# Learning a phosphatase surface, one mutant at a time

The target is a TIGR01244 family phosphatase from Alphaproteobacteria, possibly one domain of the full protein.

Target sequence: MIKPIRLSPSYAISSQLLPSDLADAKSAGFRTVLDVRYDDEDPGQPAFEEMARAADLAGIAIVHLPSASPPNDGQLREFVRLSLKLRKPVLAYCRSGDRARQLWKLTELRRGNL

Starting minibinder, which serves as the first template: MLSDEEIERLVEEAARRRIARAGMSVVAIRAVNLKRLPAEDDDEAIAEAELDVLIRDPEGREQPRRYRVILFEEDGRYKGIPILIP

Here is the predicted structure of the unmutated complex.
């Protein structure tokens, strides 16, 4: 069961999802999952490719946009320009949700669609 | 200004890199629904395309996948961002 925190009608955040959570994300109405972790940050962390396989099976889009904590300026620019093109609503996740929140918060004035 | 063929190569390259990083190989790849995007935004996106891809996983099994690739231009350089779509 997922427990997303909605920051806007188009953008929600979460701590690490399991592959099995992607069906729930689809059922909750999310159109795109955004993984902002680097692979191998923690032991037992599902790799992006494991999440991607599960997203494909669940019928939900997924994209990998790794971010530092805190995000650097290049990552903020990448987030803005990519988010304009993603199908909404977006569910973004990292280890705790904090990076996904920072990406949204630090770009709020530059974004047109989140 | 890029030709349609150059755009196709760039979007396919982005998907090929993503697939290779996952330890998989591409059996077949085809760009469809290529769209040039208007240069009216600050988002730097110049094109997008959908790709029909047949991948081979590490166990040798072939599986179809679809990607949407958004092609960005920044300072004369191109970067495609693949999104795996159902």
């Amino acid at each position: 069961m997922i427990k997303p925190i909605r920051l806007s009608p188009s953008y929600a955040i979460s701590s690490q999802l399991l592959p099995s959570d992607l069906a729930d994300a689809k059922s909750a109405g999310f159109r795109t999952v955004l993984d902002v972790r680097y692979d191998d940050e923690d032991p037992g962390q599902p790799a992006f490719e494991e999440m991607a396989r599960a997203a494909d099976l669940a019928g939900i889009a997924i994209v990998h946009l790794p971010s530092a904590s805190p995000p650097n300026d290049g990552q903020l620019r990448e987030f803005v320009r990519l988010s304009l093109k993603l199908r909404k609503p977006v569910l973004a996740y990292c280890r705790s949700g904090d990076r996904a929140r920072q990406l949204w918060k630090l770009t709020e004035l530059r974004r047109g669609n989140l | 200004m890029l030709s349609d063929e150059e755009i196709e190569r760039l979007v396919e390259e982005a998907a090929r890199r993503r697939i290779a990083r996952a330890g998989m190989s591409v059996v077949a790849i085809r760009a469809v629904n290529l769209k040039r995007l208007p240069a009216e935004d600050d988002d730097e996106a110049i094109a997008e395309a959908e790709l029909d891809v047949l991948i081979r996983d590490p166990e040798g099994r072939e599986q179809p996948r679809r990607y949407r690739v958004i092609l960005f231009e920044e300072d004369g350089r191109y970067k495609g961002i693949p999104i795996l779509i159902p």

Every structure and every binding effect described here is computed, not measured; however plausible, each is a prediction only.

## 1. A22H

What happens when Ala22, on the binder's first helix, becomes the larger, aromatic His? The mutation is predicted to be harmless, with no real gain or loss, so the template stays as it is. Ala22 rests against target Glu49. His22 instead reaches target Phe48 and His64, and hydrogen-bonds to His64. Nearby, binder Arg18 gains a hydrogen bond to the backbone of His64, Phe72 touches Leu82 and Glu74 touches Arg77. The contacts don't explain why these additions bring no predicted benefit.

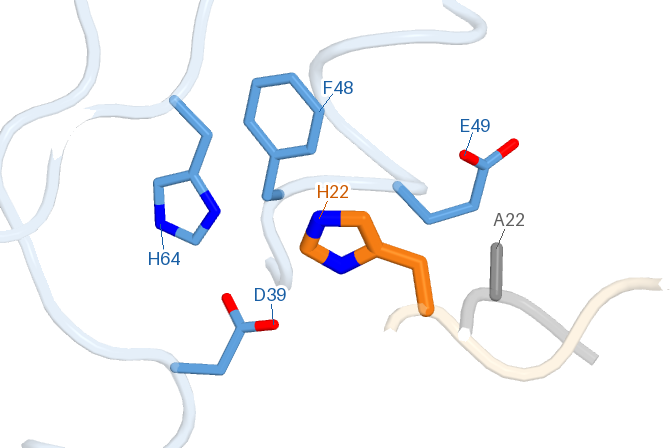
The A22H mutation, with the old side chain in gray, the new one in orange and target residues Asp39, Phe48, Glu49 and His64 in blue. In every panel, a dashed line is a polar contact in that particular model; only those that persist from model to model count as bonds in the text.

## 2. R65W

Arg65 lies on the binder's third strand. Can a broad, aromatic Trp take its place? The mutant is far inferior by the score, and the template is kept. Arg65 forms a salt bridge with target Glu49, although it also sits near the like-charged Arg53. Trp65 lies against Arg53 and has no partner in Glu49. The likely reason is the lost positive charge, which an uncharged ring cannot replace beside an acidic residue.

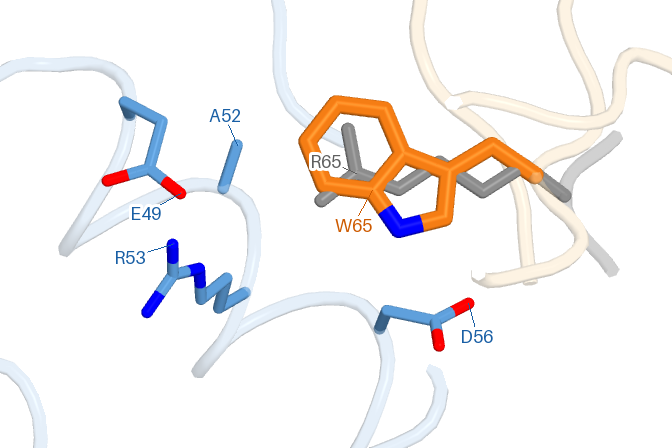
The R65W mutation beside target residues Glu49, Ala52, Arg53 and Asp56.

## 3. L37V/K79E/L84M

How does the template respond to three mutations at once: L37V in a loop, and K79E and L84M on the fourth strand? A large loss is predicted, and none of the three is carried forward. In the template, Leu37 makes only slight contact with target Lys85, Lys79 forms a salt bridge with Glu78, and Leu84 sits against Ala52 and Ile62 while its backbone hydrogen-bonds to that of Ile62. The model finds no trustworthy placement for the mutant, so its new contacts are unknown. Glu79 would probably repel target Glu78, but the trial cannot divide the blame.

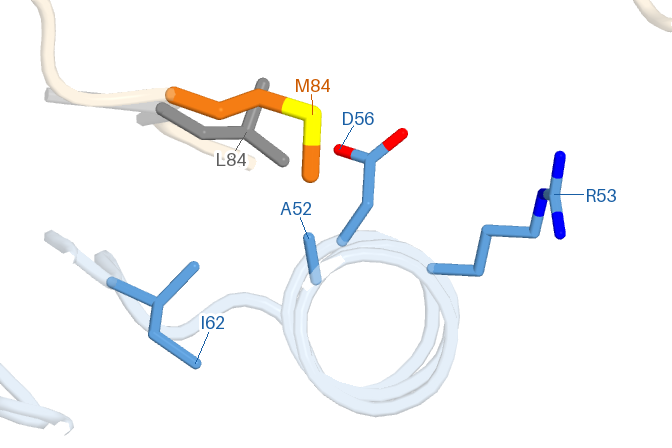
The L84M mutation, with the mutant laid onto the earlier design's pose, near target residues Ala52, Arg53, Asp56 and Ile62.

## 4. E44P

Glu44 sits in a binder loop. What if it becomes Pro? This single mutation is expected to hurt badly, so Glu44 remains in the template. There it forms a salt bridge with target Arg81. The mutant's pose is too uncertain to read contacts from, but Pro carries no charge, and losing the acid that faces Arg81 probably contributes.

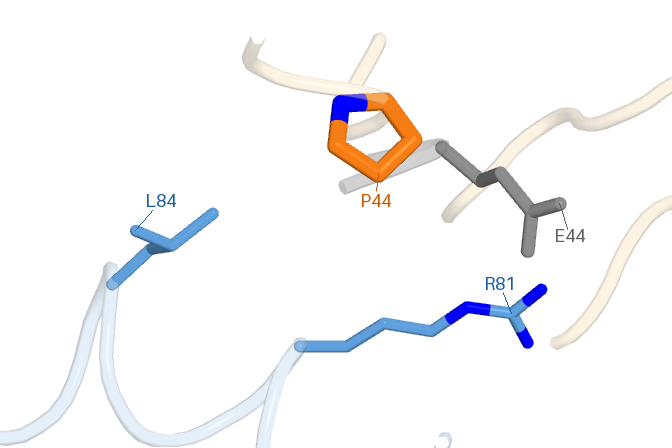
The E44P mutation near target residues Arg81 and Leu84.

## 5. R68Q/L84V/P86T

Would R68Q on the third strand, L84V on the fourth and P86T at the tail of the binder make a better mutant together? By the score the trio is far inferior, and the template does not change. Arg68 hydrogen-bonds to the backbone of target Lys85, Leu84 meets Ala52 and Ile62, and Pro86 lies over Gly59, Ile60 and Ala61. No reliable pose emerges for the mutant. Val and Thr probably offer less nonpolar surface than Leu and Pro, but the three effects remain entangled.

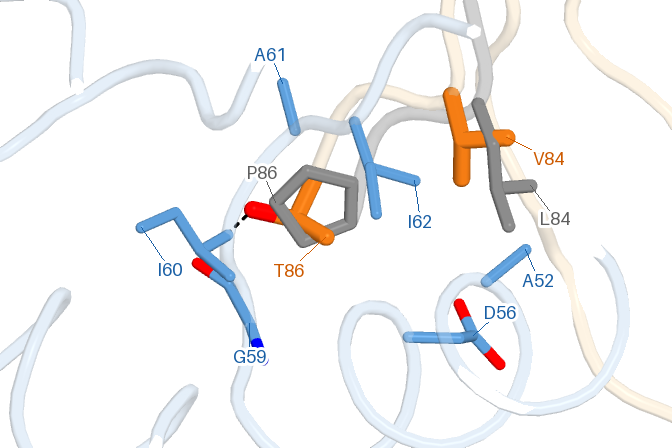
The L84V and P86T mutations near target residues Ala52, Asp56, Gly59, Ile60, Ala61 and Ile62.

## 6. R18K/E74D

Both of these mutations preserve charge: R18K on the first helix and E74D on the third strand. Does the pair suit the template? It is predicted to be strongly harmful, and both original residues stay. Arg18 rests on target Phe48, while Glu74 forms a salt bridge with Arg81. With the mutant's placement unresolved, the contacts don't show why such conservative changes cost so much, or which one matters more.

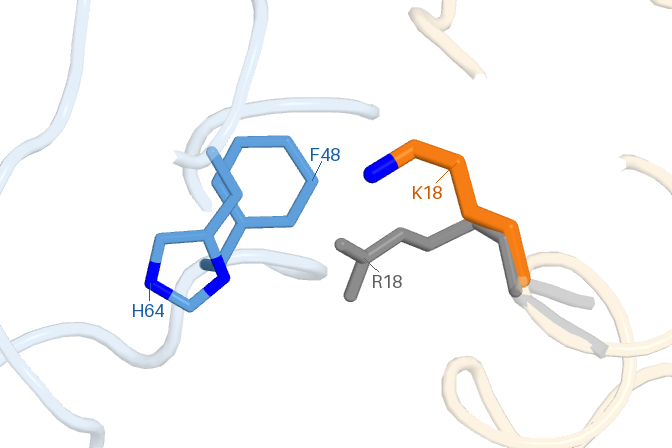
The R18K mutation, with the mutant laid onto the earlier design's pose, near target residues Phe48 and His64.

## 7. D41E/E74D

Here one acid grows and another shrinks: D41E in a loop, E74D on the third strand. What does this exchange do? The mutant is superior by the score, a plain predicted gain, and both mutations enter the template. Residue 41 has no lasting contact with the target before or after. Glu74 pairs with target Arg81, whereas Asp74 pairs with Arg77. Elsewhere, binder Ala45 now meets Lys85 and Phe72 adds Leu82. Asp74 probably works because it keeps a negative charge among basic residues, though the pair does not isolate its share.

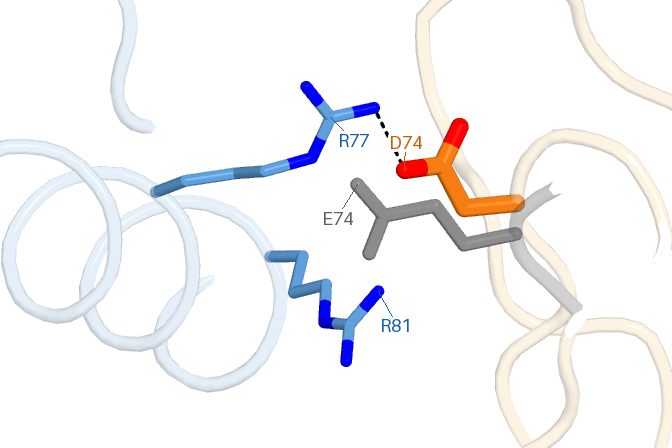
The E74D mutation near target residues Arg77 and Arg81.

## 8. M24Y/K79L/P86G

Does the new template tolerate M24Y in a loop, K79L on the fourth strand and P86G at the tail? The combination is expected to hurt greatly, and it is set aside. Met24 touches target Glu49, Lys79 forms a salt bridge with Glu78, and Pro86 covers Gly59, Ile60 and Ala61. The mutant has no dependable pose. Leu79 cannot pair with Glu78 through charge, a probable cost, but the other two mutations may be just as much to blame.

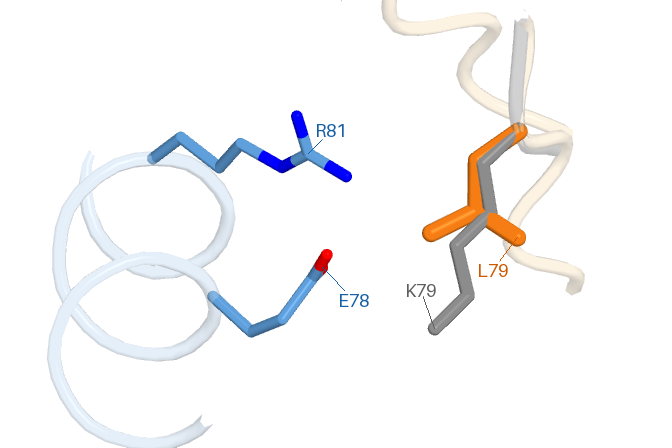
The K79L mutation, with the mutant laid onto the earlier design's pose, near target residues Glu78 and Arg81.

## 9. L37H/F72Q

What if two nonpolar side chains turn polar, with L37H in a loop and F72Q on the third strand? A large loss is predicted, leaving the template intact. Leu37 has only a glancing contact with target Lys85, while Phe72 lies against Arg81 and Leu82. The model cannot place the mutant with confidence. Gln is polar and lacks an aromatic ring, so it probably makes a poorer neighbor for Leu82, but L37H has not been separated from it.

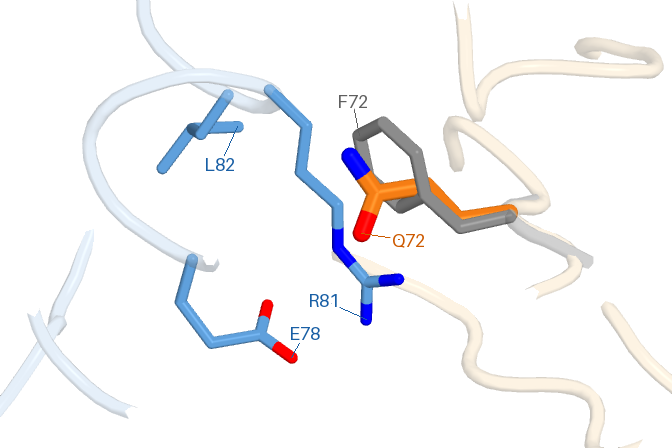
The F72Q mutation, with the mutant laid onto the earlier design's pose, near target residues Glu78, Arg81 and Leu82.

## 10. R68M/L84F

Can R68M on the third strand and L84F on the fourth improve the template by adding nonpolar character? The double mutant is far inferior by the score and is not kept. Arg68's hydrogen bond to the backbone of target Lys85 gives way to Met68 lying on Lys85. Leu84 loses Ala52, Ile62 and its backbone hydrogen bond, and Phe84 lies against Asp56 instead. The whole pose shifts: binder Asp43 trades Leu84 and Lys85 for a salt bridge with Arg81, Leu37 meets Arg81, Glu44 touches Arg77, and Ala22 leaves Glu49. Phe is probably too bulky for Leu's place, though R68M may share the fault.

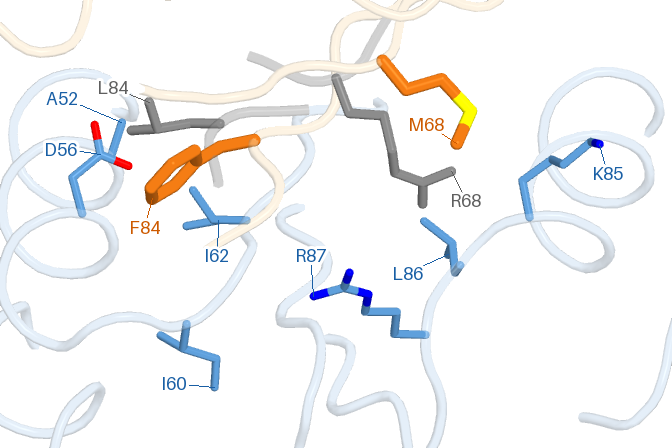
The L84F and R68M mutations near target residues Ala52, Asp56, Ile60, Ile62, Lys85, Leu86 and Arg87.

## 11. P86K

Pro86 lies at the tail of the binder. How does a long, charged Lys fare there? This mutation alone is predicted to be severely harmful, so Pro86 stays. It covers target Gly59, Ile60 and Ala61, a largely nonpolar patch. The mutant's pose is not reliable enough to show where Lys86 goes, but a positive charge is probably a poor match for that patch.

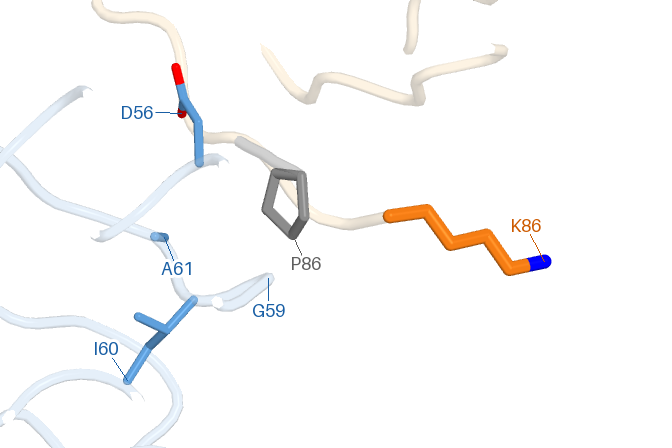
The P86K mutation near target residues Asp56, Gly59, Ile60 and Ala61.

## 12. R18F/R65E/F72Q

What follows from R18F on the first helix combined with R65E and F72Q on the third strand? Another large loss is predicted, and the template stands. In it, Arg18 rests on target Phe48 and hydrogen-bonds to His64, Arg65 forms salt bridges with Glu49 and Asp56, and Phe72 touches Arg81 and Leu82. No confident arrangement is found for the mutant. Glu65 would probably be repelled by the two target acids, but the trial does not show how much each mutation costs.

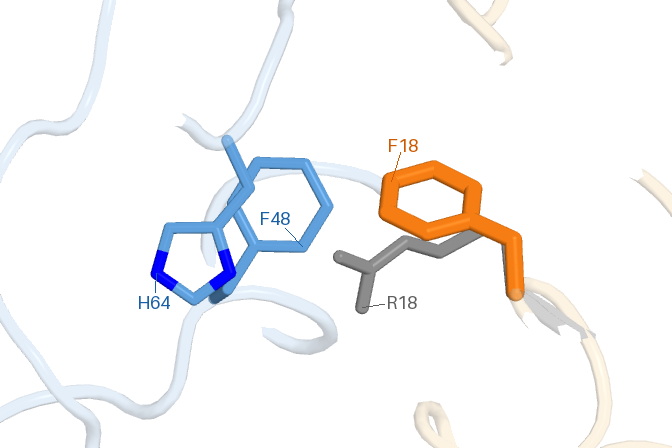
The R18F mutation, with the mutant laid onto the earlier design's pose, near target residues Phe48 and His64.

## 13. R36P

Arg36 occupies a binder loop. Does replacing it with Pro matter? The mutant is superior by the score, a plain gain, and R36P joins the template. Residue 36 has no steady contact with the target in either form. Elsewhere, binder Asp43 now lies against Lys85 and Glu48 forms a salt bridge with it, while Phe72 loses Leu82 and Asp74 comes near the like-charged Glu78. Pro's rigidity may favor a helpful loop shape, but the contacts alone don't establish this.

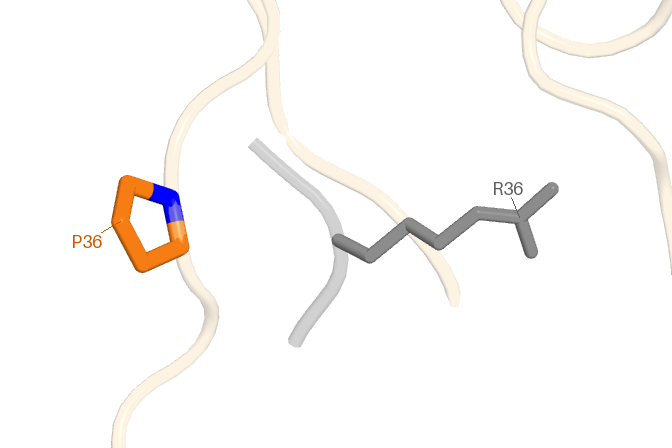
The R36P mutation, with the old binder laid onto the new pose and no target residue close enough to be drawn.

## 14. A22F/E50D

How does the template take A22F on the first helix together with E50D on the second strand? The pair is expected to hurt, and by a wide margin, so neither is retained. Ala22 touches target Glu49, while Glu50 has no steady target contact. The mutant lacks a confident pose. Phe's extra bulk may be hard to fit at position 22, though E50D prevents a firm conclusion.

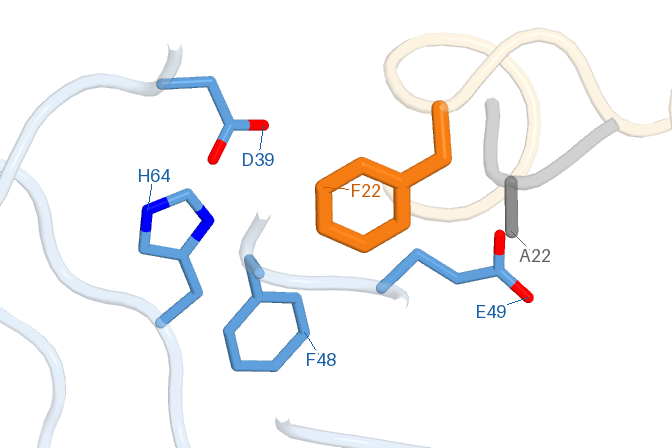
The A22F mutation near target residues Asp39, Phe48, Glu49 and His64.

## 15. R18F/L84Y

Two aromatic residues arrive together, R18F on the first helix and L84Y on the fourth strand. Are they an improvement? They are predicted to be very harmful, and the template keeps Arg18 and Leu84. Phe18 still lies on target Phe48, as Arg18 does. Tyr84, however, gives up Ala52, Ile62 and the backbone hydrogen bond to lie against Asp56, and binder Arg65 loses its salt bridge with Glu49. Tyr is probably too large and too polar for Leu's nonpolar site, but R18F is not cleared.

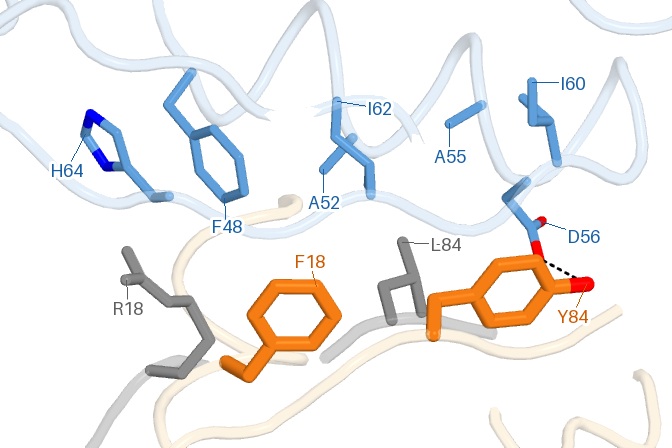
The L84Y and R18F mutations near target residues Phe48, Ala52, Ala55, Asp56, Ile60, Ile62 and His64.

## 16. A22G/P38K/E44D

What do A22G on the first helix, P38K in a loop and E44D in the same loop region do as a set? A plain gain is predicted, and all three mutations pass into the template. Gly22 keeps only a faint contact with target Glu49, and Lys38 has no steady contact where Pro38 had a slight one with Lys85. Asp44 preserves Glu44's salt bridges with Arg77 and Arg81, but no longer lies along Arg81. Binder Asp74 also moves out of the vicinity of Glu78. Retaining the negative charge at 44 probably helps the set succeed, though no single mutation can claim the gain.

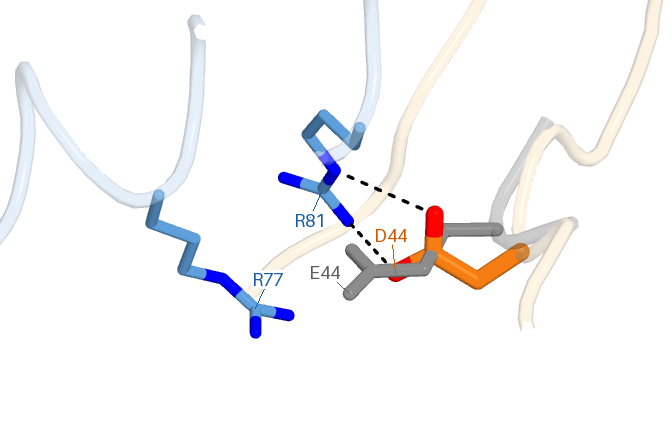
The E44D mutation near target residues Arg77 and Arg81.

## 17. R65H

Back on the third strand, can His stand in for Arg65? The mutant is far inferior by the score, and Arg65 stays in the template. Its salt bridge with target Glu49 disappears, leaving His65 with a slight contact to Asp56. Binder Asp44 and Arg68 gain contact with Arg81 and Lys85 respectively, but Asp43 no longer lies against Lys85 and Asp44 loses its salt bridge with Arg77. His is usually much less positively charged than Arg, which probably weakens its match to the acids here.

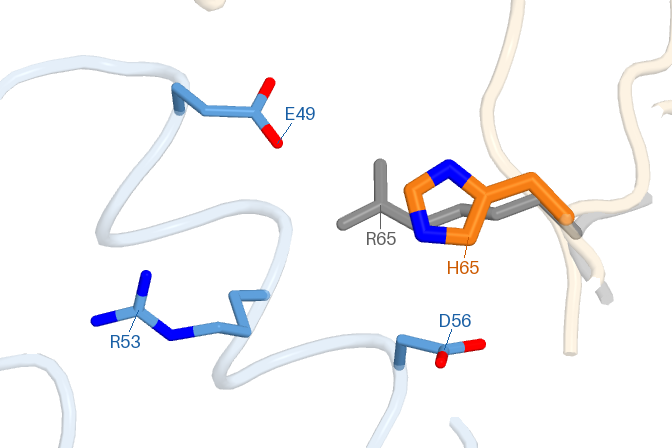
The R65H mutation near target residues Glu49, Arg53 and Asp56.

## What this target wants from a binder

The overall best is the template carrying D41E, E74D, R36P, A22G, P38K and E44D. It is predicted to be far superior to the starting design.

Final binder sequence: MLSDEEIERLVEEAARRRIARGGMSVVAIRAVNLKPLKAEEDDDAIAEAELDVLIRDPEGREQPRRYRVILFEDDGRYKGIPILIP

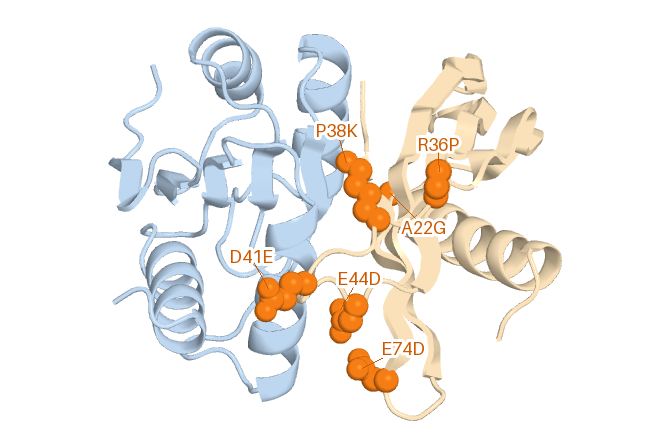
The whole final complex, with the target in pale blue, the binder in pale orange and the side chains that differ from the start as orange spheres.

The predictions favor matching charge to charge. Position 65 wants Arg facing target Glu49: Trp and His each fail there alone, and Glu fails within a trio. Positions 44 and 74 want an acid near Arg77 and Arg81. Asp appears at both in the final design, while Pro at 44 is strongly disfavored. Lys79 pairs with target Glu78, and both mutants that replace it do badly, though always alongside other mutations.

The nonpolar end of the interface appears equally demanding. Pro86 should stay over Gly59, Ile60 and Ala61; Lys fails there alone, and Thr and Gly fail in combinations. Leu84 seems well sized for Ala52 and Ile62, since every mutant with Met, Val, Phe or Tyr there is far inferior, although none tests the position alone. Phe72, Arg68 and Arg18 also look worth keeping, with the same caution.

Position 22 favors a small residue: Gly belongs to a favorable set, His alone is neutral, and Phe appears in a harmful pair. Finally, R36P shows that a loop residue without target contact can still matter. The predictions favor exploring such positions while avoiding lost or reversed charges at the salt bridges, and polar or ill-sized replacements on the nonpolar patch.